Nanobody design against a bacterial HicB family antitoxin

The nanobody covered a patch of strands and loops, flanked by helical residues, on a HicB family antitoxin from a type II toxin-antitoxin system. All structures and binding outcomes described here were predicted by computer, and none was measured.

Target sequence: MRNHDGSEGAKYTAVFERDESGAWNVHVPEVPGCRTYGRNLAQARRRLREALSLFIDDAEGVEVREDVRLPREARRAVRRSAEARRKADRSGEDARAATMNAVRELVEFGLGVRDAGELLGLSFQRVSQLAGTK

Starting binder: QVQLVESGGGLVQAGASLRLSCAASGSGASSDDGKMGWYRQAPGKQRELVAAIFLDGDEANYADSVKGRFTISRDRAKNMVYLQMNSLKPEDTAVYYCNFVTPGRGGIRESWGQGTQVTVSS

Backbone model:
């Protein structure tokens, strides 16, 4: 199930802004008065959940979308990095699955692990490991 | 409530050094999860950050104009924060304010001192 906008179930938004002291200020626009800061994003995030508990009963459980304010080029770079990593992960999963299938087929054909390794660009130790693992 | 008193300002010649002190007192002054800083305001200009220090890790940040010349530090036992100002320039002339910010479940709490004048003559 996929949503195409920022309305996909998150009721709250945490807006993080870095100030000149290096602090990450964070507030929740939907909850006036819910604001804090941290010296890094992790600390700011944790403190925001604590602050939110003064306003809502299940502050640790609610879905909060994060809006980390960055200059346009920095935001684009982060986005491009994330997409590239997702693409690499998907390709790696596909390659792993295809490799395991190839080992199975080569073993069923009767090839030894050294010949199978040569065809797949793997060490014979790795082929042996894949052929013996479920 | 945290109360802040600055001291150590004065009139000095360009190239000299000064050390500013900020004494924190009152409820919350011993907090280790806050942030203390020095800001300055020259006549006709907006207040600007000079240096800040996070009390839970001693990380310090500086304005570009003072890097390498100024050092912020603290004495935890005395609830004091210092600004060592070396190689002072006429451009450093301003009222210097100490600032204490604490994160709280009920919101951020911020305190300011009354300021101390630093004048650097050419």
């Amino acid at each position: 199930m996929r949503n195409h906008d920022g309305s996909e179930g998150a009721k709250y938004t945490a807006v993080f802004e870095r100030d000149e002291s290096g602090a990450w200020n964070v507030h929740v626009p939907e909850v006036p008065g819910c604001r804090t800061y941290g010296r890094n994003l992790a600390q700011a995030r944790r403190r925001l959940r604590e602050a939110l508990s003064l306003f809502i009963d299940d502050a640790e459980g609610v879905e909060v979308r994060e809006d980390v304010r960055l200059p346009r080029e920095a935001r684009r770079a982060v986005r491009r990095s994330a997409e590239a990593r997702r693409k690499a992960d998907r390709s790696g999963e596909d390659a792993r699955a295809a490799t395991m299938n190839a080992v199975r087929e080569l073993v069923e054909f009767g090839l030894g692990v050294r010949d199978a390794g040569e065809l797949l660009g793997l060490s014979f130790q790795r082929v042996s490991q894949l052929a013996g693992t479920k | 409530q945290v109360q802040l008193v600055e001291s150590g300002g004065g009139l000095v010649q360009a190239g000299a050094s000064l050390r500013l002190s900020c004494a924190a007192s009152g409820s919350g002054a011993s907090s280790d999860d806050g942030k203390m800083g020095w800001y300055r305001q020259a006549p006709g200009k907006q207040r600007e950050l000079v240096a800040a220090i996070f009390l839970d890790g001693d990380e310090a940040n500086y304005a570009d104009s003072v890097k390498g010349r100024f050092t912020i530090s603290r004495d935890r036992a005395k609830n004091m924060v210092y600004l060592q100002m070396n190689s002072l320039k006429p451009e450093d002339t301003a009222v210097y304010y100490c600032n204490f910010v604490t994160p709280g479940r009920g919101g951020i709490r911020e305190s300011w001192g009354q300021g101390t004048q630093v004048t650097v003559s050419s």

Numbering runs sequentially along each chain and follows no antibody scheme. At the start, target Tyr37 met all three of the binder's CDR loops. The target's Asp19 to Ala23 turn faced CDR1, CDR2 and the framework, while its Arg39, Gln43 and Arg47 offered positive charges and hydrogen bonds. Each candidate was made by changing the best binder so far, the incumbent, and was compared with it.

1. With Phe54→Leu/Pro103→Val, the complex was predicted to be far less stable. Binder Phe54 had rested against target Gly22, Ala23, Tyr37 and Arg39, and binder Pro103 against target Tyr37 and Arg47. The candidate could not be placed reliably. Either ring may have mattered, but the changes were not separated.

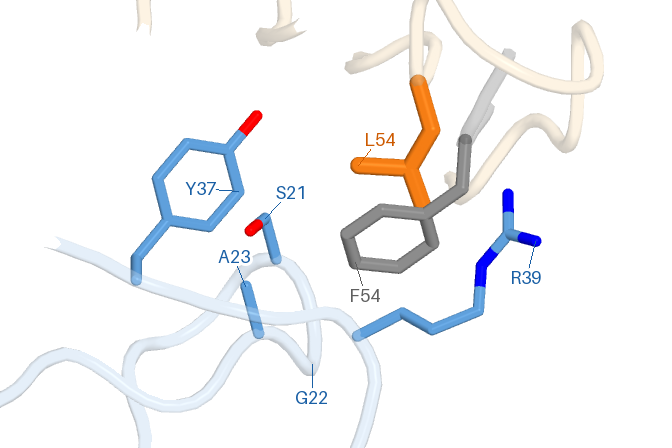
Phe54→Leu near target Ala23, Tyr37 and Arg39, with the old side chain gray, the new one orange and target residues blue. Throughout, dashed lines are the polar contacts of just the one model drawn; a bond that most other predictions lack is treated as absent in the text.

2. With Asp56→Tyr, the modelled complex seemed more loosely bound. The aspartate had formed salt bridges with target Arg39 and Arg47 and a hydrogen bond to target Gln43. No dependable structure emerged, but a bulky, neutral ring plausibly suited this basic patch less well.

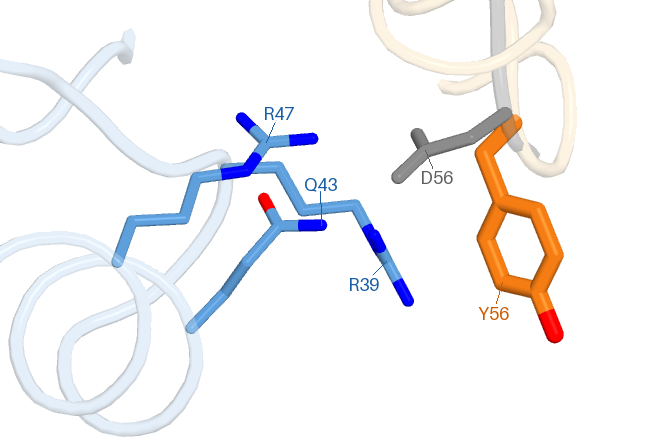
Asp56→Tyr beside target Arg39, Gln43 and Arg47.

3. The predicted effect of Gly57→Asn/Val101→Arg was stronger binding, and both changes were carried forward. Binder Asn57 gained contact with target Arg39. Binder Arg101 kept valine's packing and backbone hydrogen bond with target Tyr37, adding a salt bridge to target Asp19 and a hydrogen bond to target Asn25. Meanwhile, binder Lys35 lost its bridge to that aspartate, and binder Phe54 its contact with the tyrosine. Arginine's reach may have helped, though either change could have been responsible.

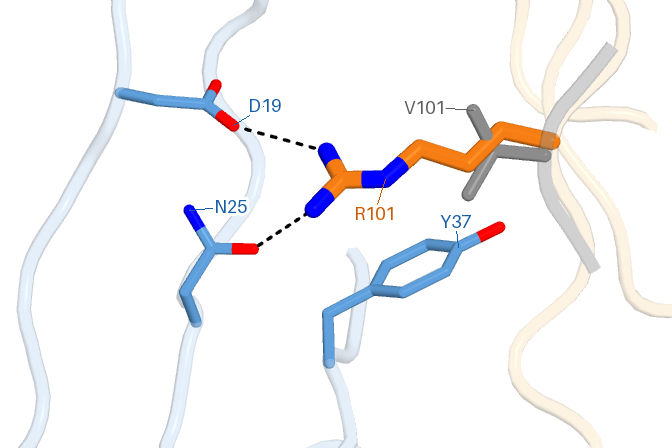
Val101→Arg with target Asp19, Asn25 and Tyr37.

4. The Lys35→Ser candidate was expected to associate about as readily as the incumbent, and was not kept. Serine gave up lysine's contacts with target Ser21 and its packing against target Tyr37, but retained the backbone hydrogen bond to that tyrosine and added another hydrogen bond to it. The lysine's charge seemed dispensable here.

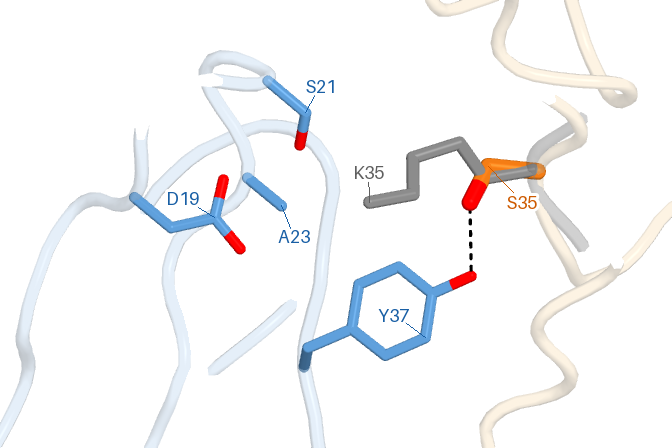
Lys35→Ser among target Asp19, Ser21 and Tyr37.

5. Asp56→Leu/Pro103→Gln was predicted to disfavor complex formation strongly. The pair removed the carboxylate that had engaged target Arg39 and Gln43, and the proline that had lain against target Tyr37 and Arg47. The new arrangement was uncertain, and either loss could have contributed.

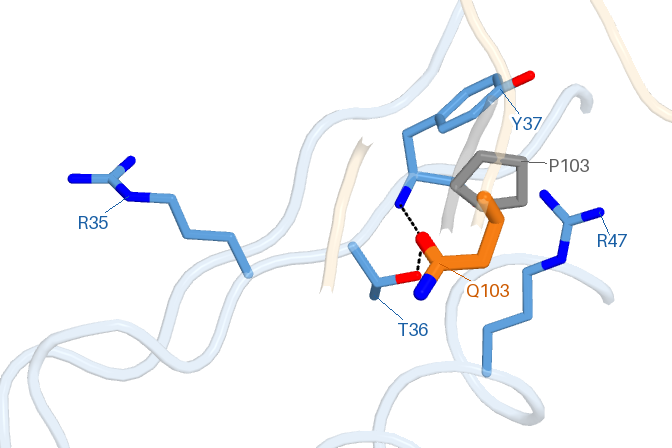
Pro103→Gln near target Tyr37 and Arg47.

6. Next came Ala52→Gln/Gly107→Tyr/Ile108→Ser, which greatly lowered the computed affinity. The alanine had sat against target Ser21, the glycine had grazed target Arg35, and the isoleucine had covered target Thr36 and Tyr37. Crowding and lost hydrophobic contact were both possible, with no trustworthy structure to decide between them.

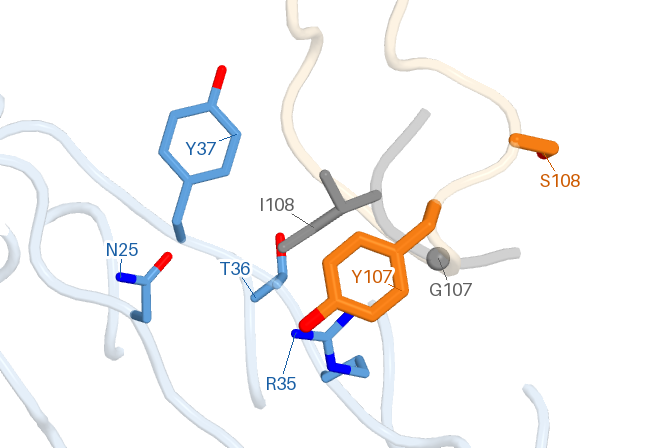
Ile108→Ser and Gly107→Tyr, overlaid on the earlier design's pose, near target Arg35, Thr36 and Tyr37.

7. Once the binder acquired Phe54→Ile, the predicted complex was far less stable. Phenylalanine had lain against target Ala23 and Arg39, and the candidate found no convincing placement. Hydrophobicity alone was apparently insufficient, suggesting that the flat ring fitted where a branched side chain did not.

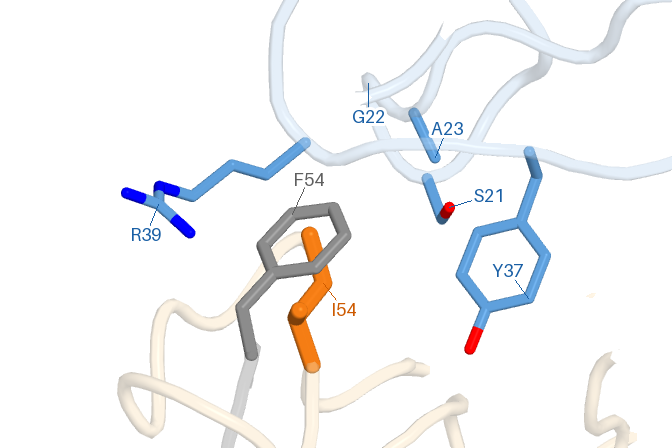
Phe54→Ile beside target Ala23, Tyr37 and Arg39.

8. With Asp56→Glu/Asn61→Ser, the modelled complex looked more loosely bound. Glutamate still engaged target Arg39 and Gln43, and serine still bonded to the backbone of target Ser21. Binder Lys35 regained its bridge to target Asp19, but binder Ala52 and Asn57 lost their packing. The altered side-chain lengths may have shifted CDR2.

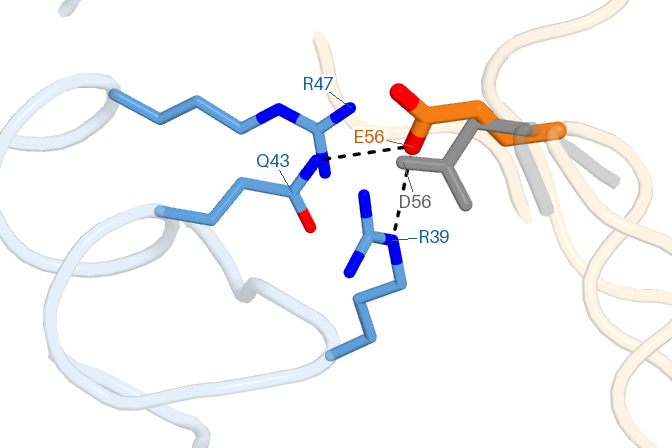
Asp56→Glu with target Arg39, Gln43 and Arg47.

9. The expected effect of Asn61→Glu/Arg101→Lys/Gly107→Ser was much weaker binding. The asparagine had bonded to the backbone of target Ser21, the arginine had engaged target Asp19, Asn25 and Tyr37, and the glycine had made little contact. Lysine offers fewer hydrogen bonds than arginine, and glutamate brought negative charge toward an acidic turn, but no reliable structure supported either explanation.

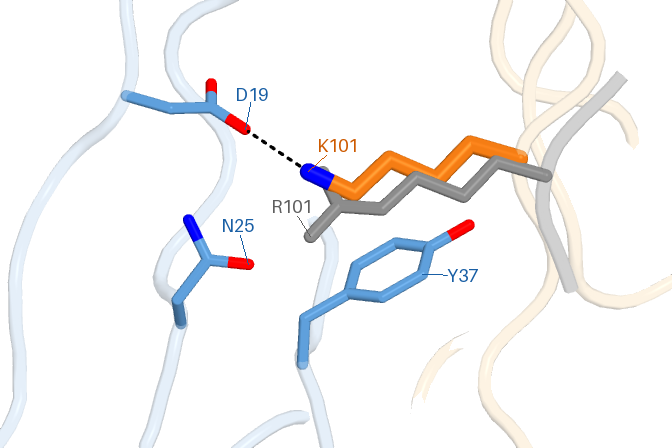
Arg101→Lys near target Asp19, Asn25 and Tyr37.

10. The Asn61→Gln candidate was predicted to associate far less readily than the incumbent. Asparagine had hydrogen-bonded to the backbone of target Ser21. Glutamine carries the same amide one carbon farther out, so the site probably had little tolerance for length, although the new contacts could not be established.

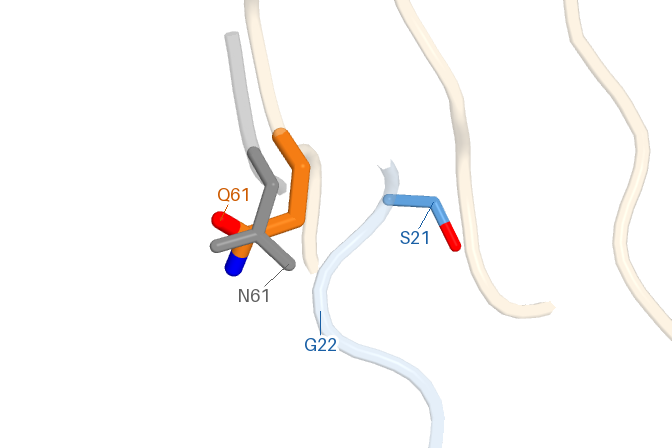
Asn61→Gln beside target Ser21 and Gly22.

11. Ala60→Thr/Arg109→Leu left predicted complex formation essentially unaffected, and the incumbent stayed. Neither position touched the target consistently, before or after. Binder Asp33 gained a backbone hydrogen bond to target Tyr37 and a salt bridge with target Arg47, without evident benefit.

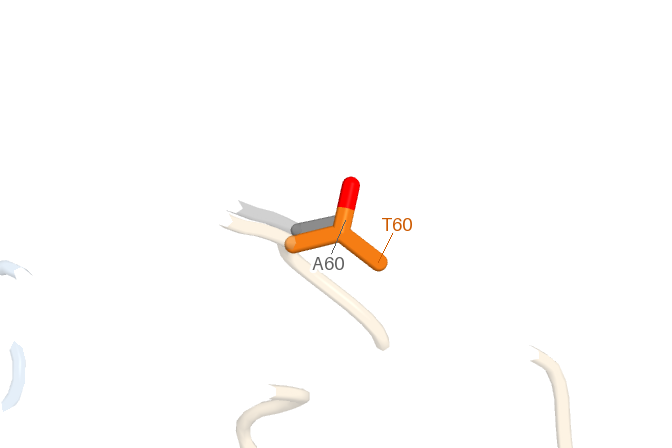
Ala60→Thr, with no target residue close enough to draw.

12. For Gly28→Leu/Thr102→Val/Gly107→Thr, computed affinity rose, making this candidate the incumbent. Where glycine had only brushed target Arg35, binder Thr107 made a backbone-to-backbone hydrogen bond with it and also bonded to the backbone of target Gly33. Binder Asp33 gained a backbone hydrogen bond to target Tyr37, plus packing and a salt bridge with target Arg47. Binder position 28 still had no lasting contact, and 102 still only skimmed target Tyr37. Threonine and valine suit extended backbones and may have steadied CDR3, but no change was isolated.

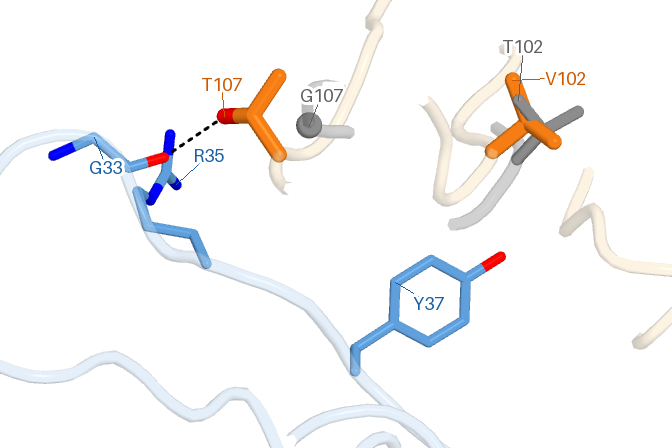
Gly107→Thr and Thr102→Val with target Gly33, Arg35 and Tyr37.

13. When the binder took on Lys35→Ile/Ala52→Phe/Asn57→Gly, the predicted complex became far less stable. Isoleucine kept lysine's packing against target Tyr37 but none of its polar contacts, including the backbone hydrogen bond. The bulkier phenylalanine still met target Ser21, glycine lost contact with target Arg39, and binder Phe54 came away from target Tyr37. The cost could not be assigned to one change.

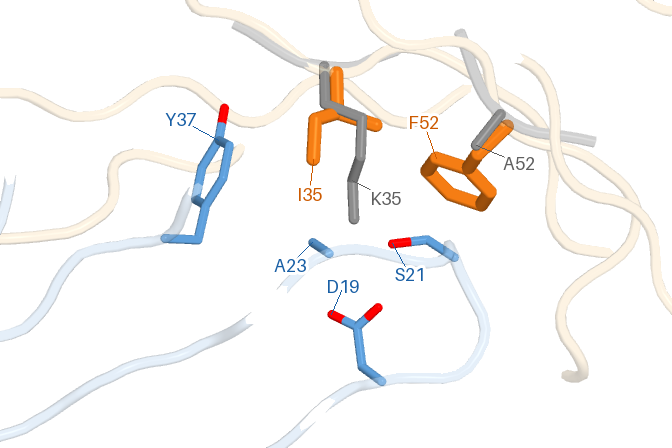
Lys35→Ile and Ala52→Phe near target Asp19, Ser21 and Tyr37.

14. With Lys35→Leu, the modelled complex seemed more tightly bound, and the change was kept. Leucine gave up contacts with target Asp19 and Ser21 but preserved both the packing and the backbone hydrogen bond with target Tyr37. Binder Arg101 picked up a hydrogen bond to target Ser21. With that arginine serving the polar partners, a nonpolar neighbor may have suited the tyrosine better.

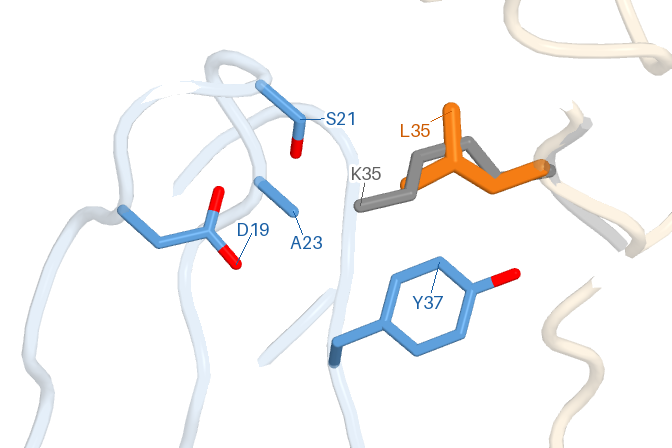
Lys35→Leu among target Asp19, Ser21 and Tyr37.

15. The predicted effect of Ile108→Ser was weaker binding. Isoleucine had lain across target Arg35, Thr36 and Tyr37, which serine scarcely reached. Binder Asp33 also lost its packing against target Arg47, and binder Thr107 its bond to target Gly33. Nonpolar bulk here appeared to support neighboring contacts too.

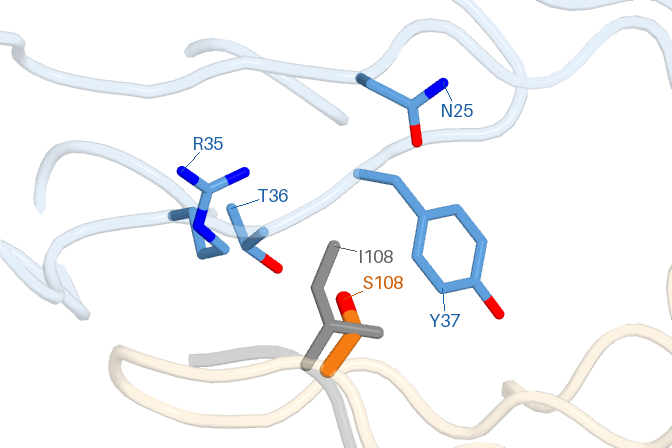
Ile108→Ser beside target Arg35, Thr36 and Tyr37.

16. The Asp58→Gly/Ala60→Thr candidate was expected to associate about as readily as the incumbent, which remained. Neither position held a persistent target contact in either design. The bond from binder Thr107 to target Gly33 disappeared, suggesting that it contributed little alone.

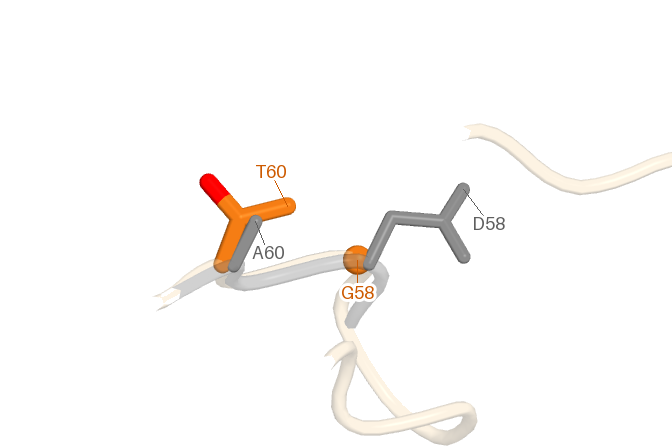
Asp58→Gly and Ala60→Thr, with no target residue near enough to show.

17. Asp33→Val/Thr107→Glu was computed to disfavor complex formation. Both positions kept their backbone hydrogen bonds, to target Tyr37 and Arg35 respectively. Valine lost the salt bridge and packing with target Arg47, and glutamate lost the bond to target Gly33. Given candidate 16, the arginine contacts seemed the likelier cause, though neither change was tested alone.

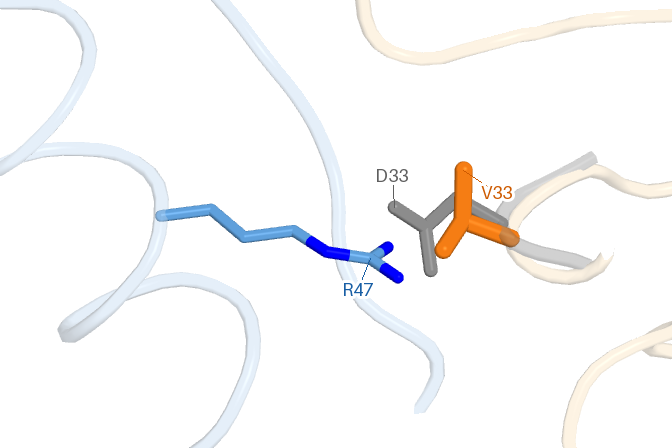
Asp33→Val beside target Arg47.

18. With Arg101→Phe/Ile108→Tyr, predicted affinity fell far below the incumbent's. Phenylalanine could not reproduce arginine's salt bridge to target Asp19 or its hydrogen bond to target Ser21. Tyrosine may have been too large for isoleucine's place along target Arg35 to Tyr37. Both explanations remained tentative, as the complex had no reliable geometry.

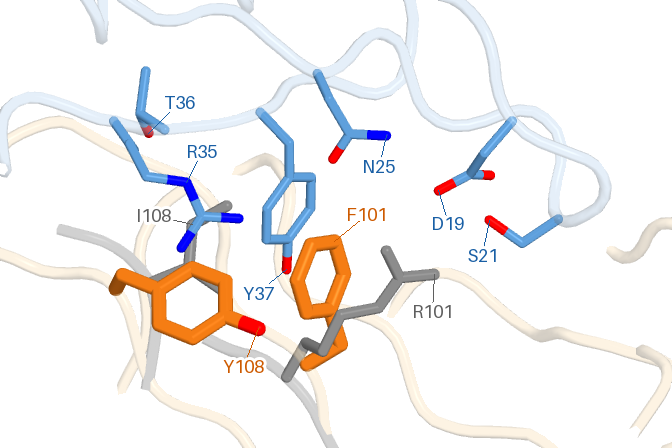
Arg101→Phe and Ile108→Tyr, overlaid on the earlier design's pose, near target Asp19, Ser21, Arg35 and Tyr37.

The best design was candidate 14, which carried Gly28→Leu/Lys35→Leu/Gly57→Asn/Val101→Arg/Thr102→Val/Gly107→Thr. Its predicted binding was far better than the starting binder's, and its interface was modelled with moderate confidence.

Final binder: QVQLVESGGGLVQAGASLRLSCAASGSLASSDDGLMGWYRQAPGKQRELVAAIFLDNDEANYADSVKGRFTISRDRAKNMVYLQMNSLKPEDTAVYYCNFRVPGRGTIRESWGQGTQVTVSS

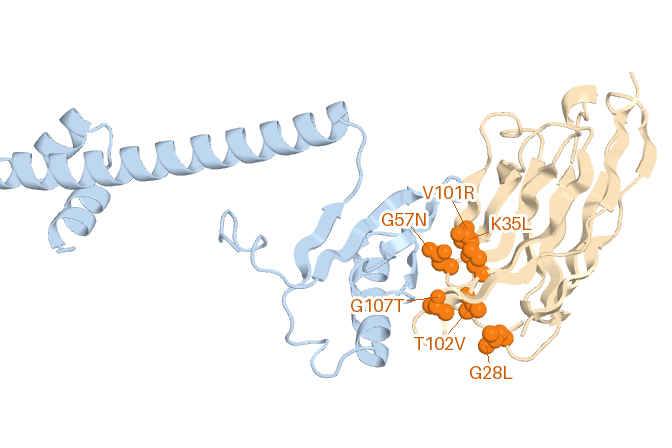
The final complex, with the target pale blue, the binder pale orange and side chains that differ from the start as orange spheres.

The predictions favored a binder that surrounded target Tyr37 with nonpolar side chains (binder Leu35, Pro103 and Ile108) and backbone hydrogen bonds, while binder Gly106 and Thr107 paired with the backbone of target Arg35. Around that center they favored complementary charges: binder Arg101 for target Asp19, and binder Asp56 and Asp33 for target Arg39 and Arg47 respectively. CDR2 did best with aromatic Phe54 and the short amide of Asn61, alongside small Ala52 and polar Asn57.

The clearest things to avoid, each shown by a single change in the binder, were isoleucine at 54, tyrosine at 56, glutamine at 61 and serine at 108. Evidence for binder positions 33, 52, 57, 101, 103 and 107 came only from combined changes. The changes tried at binder positions 58, 60 and 109 made little predicted difference.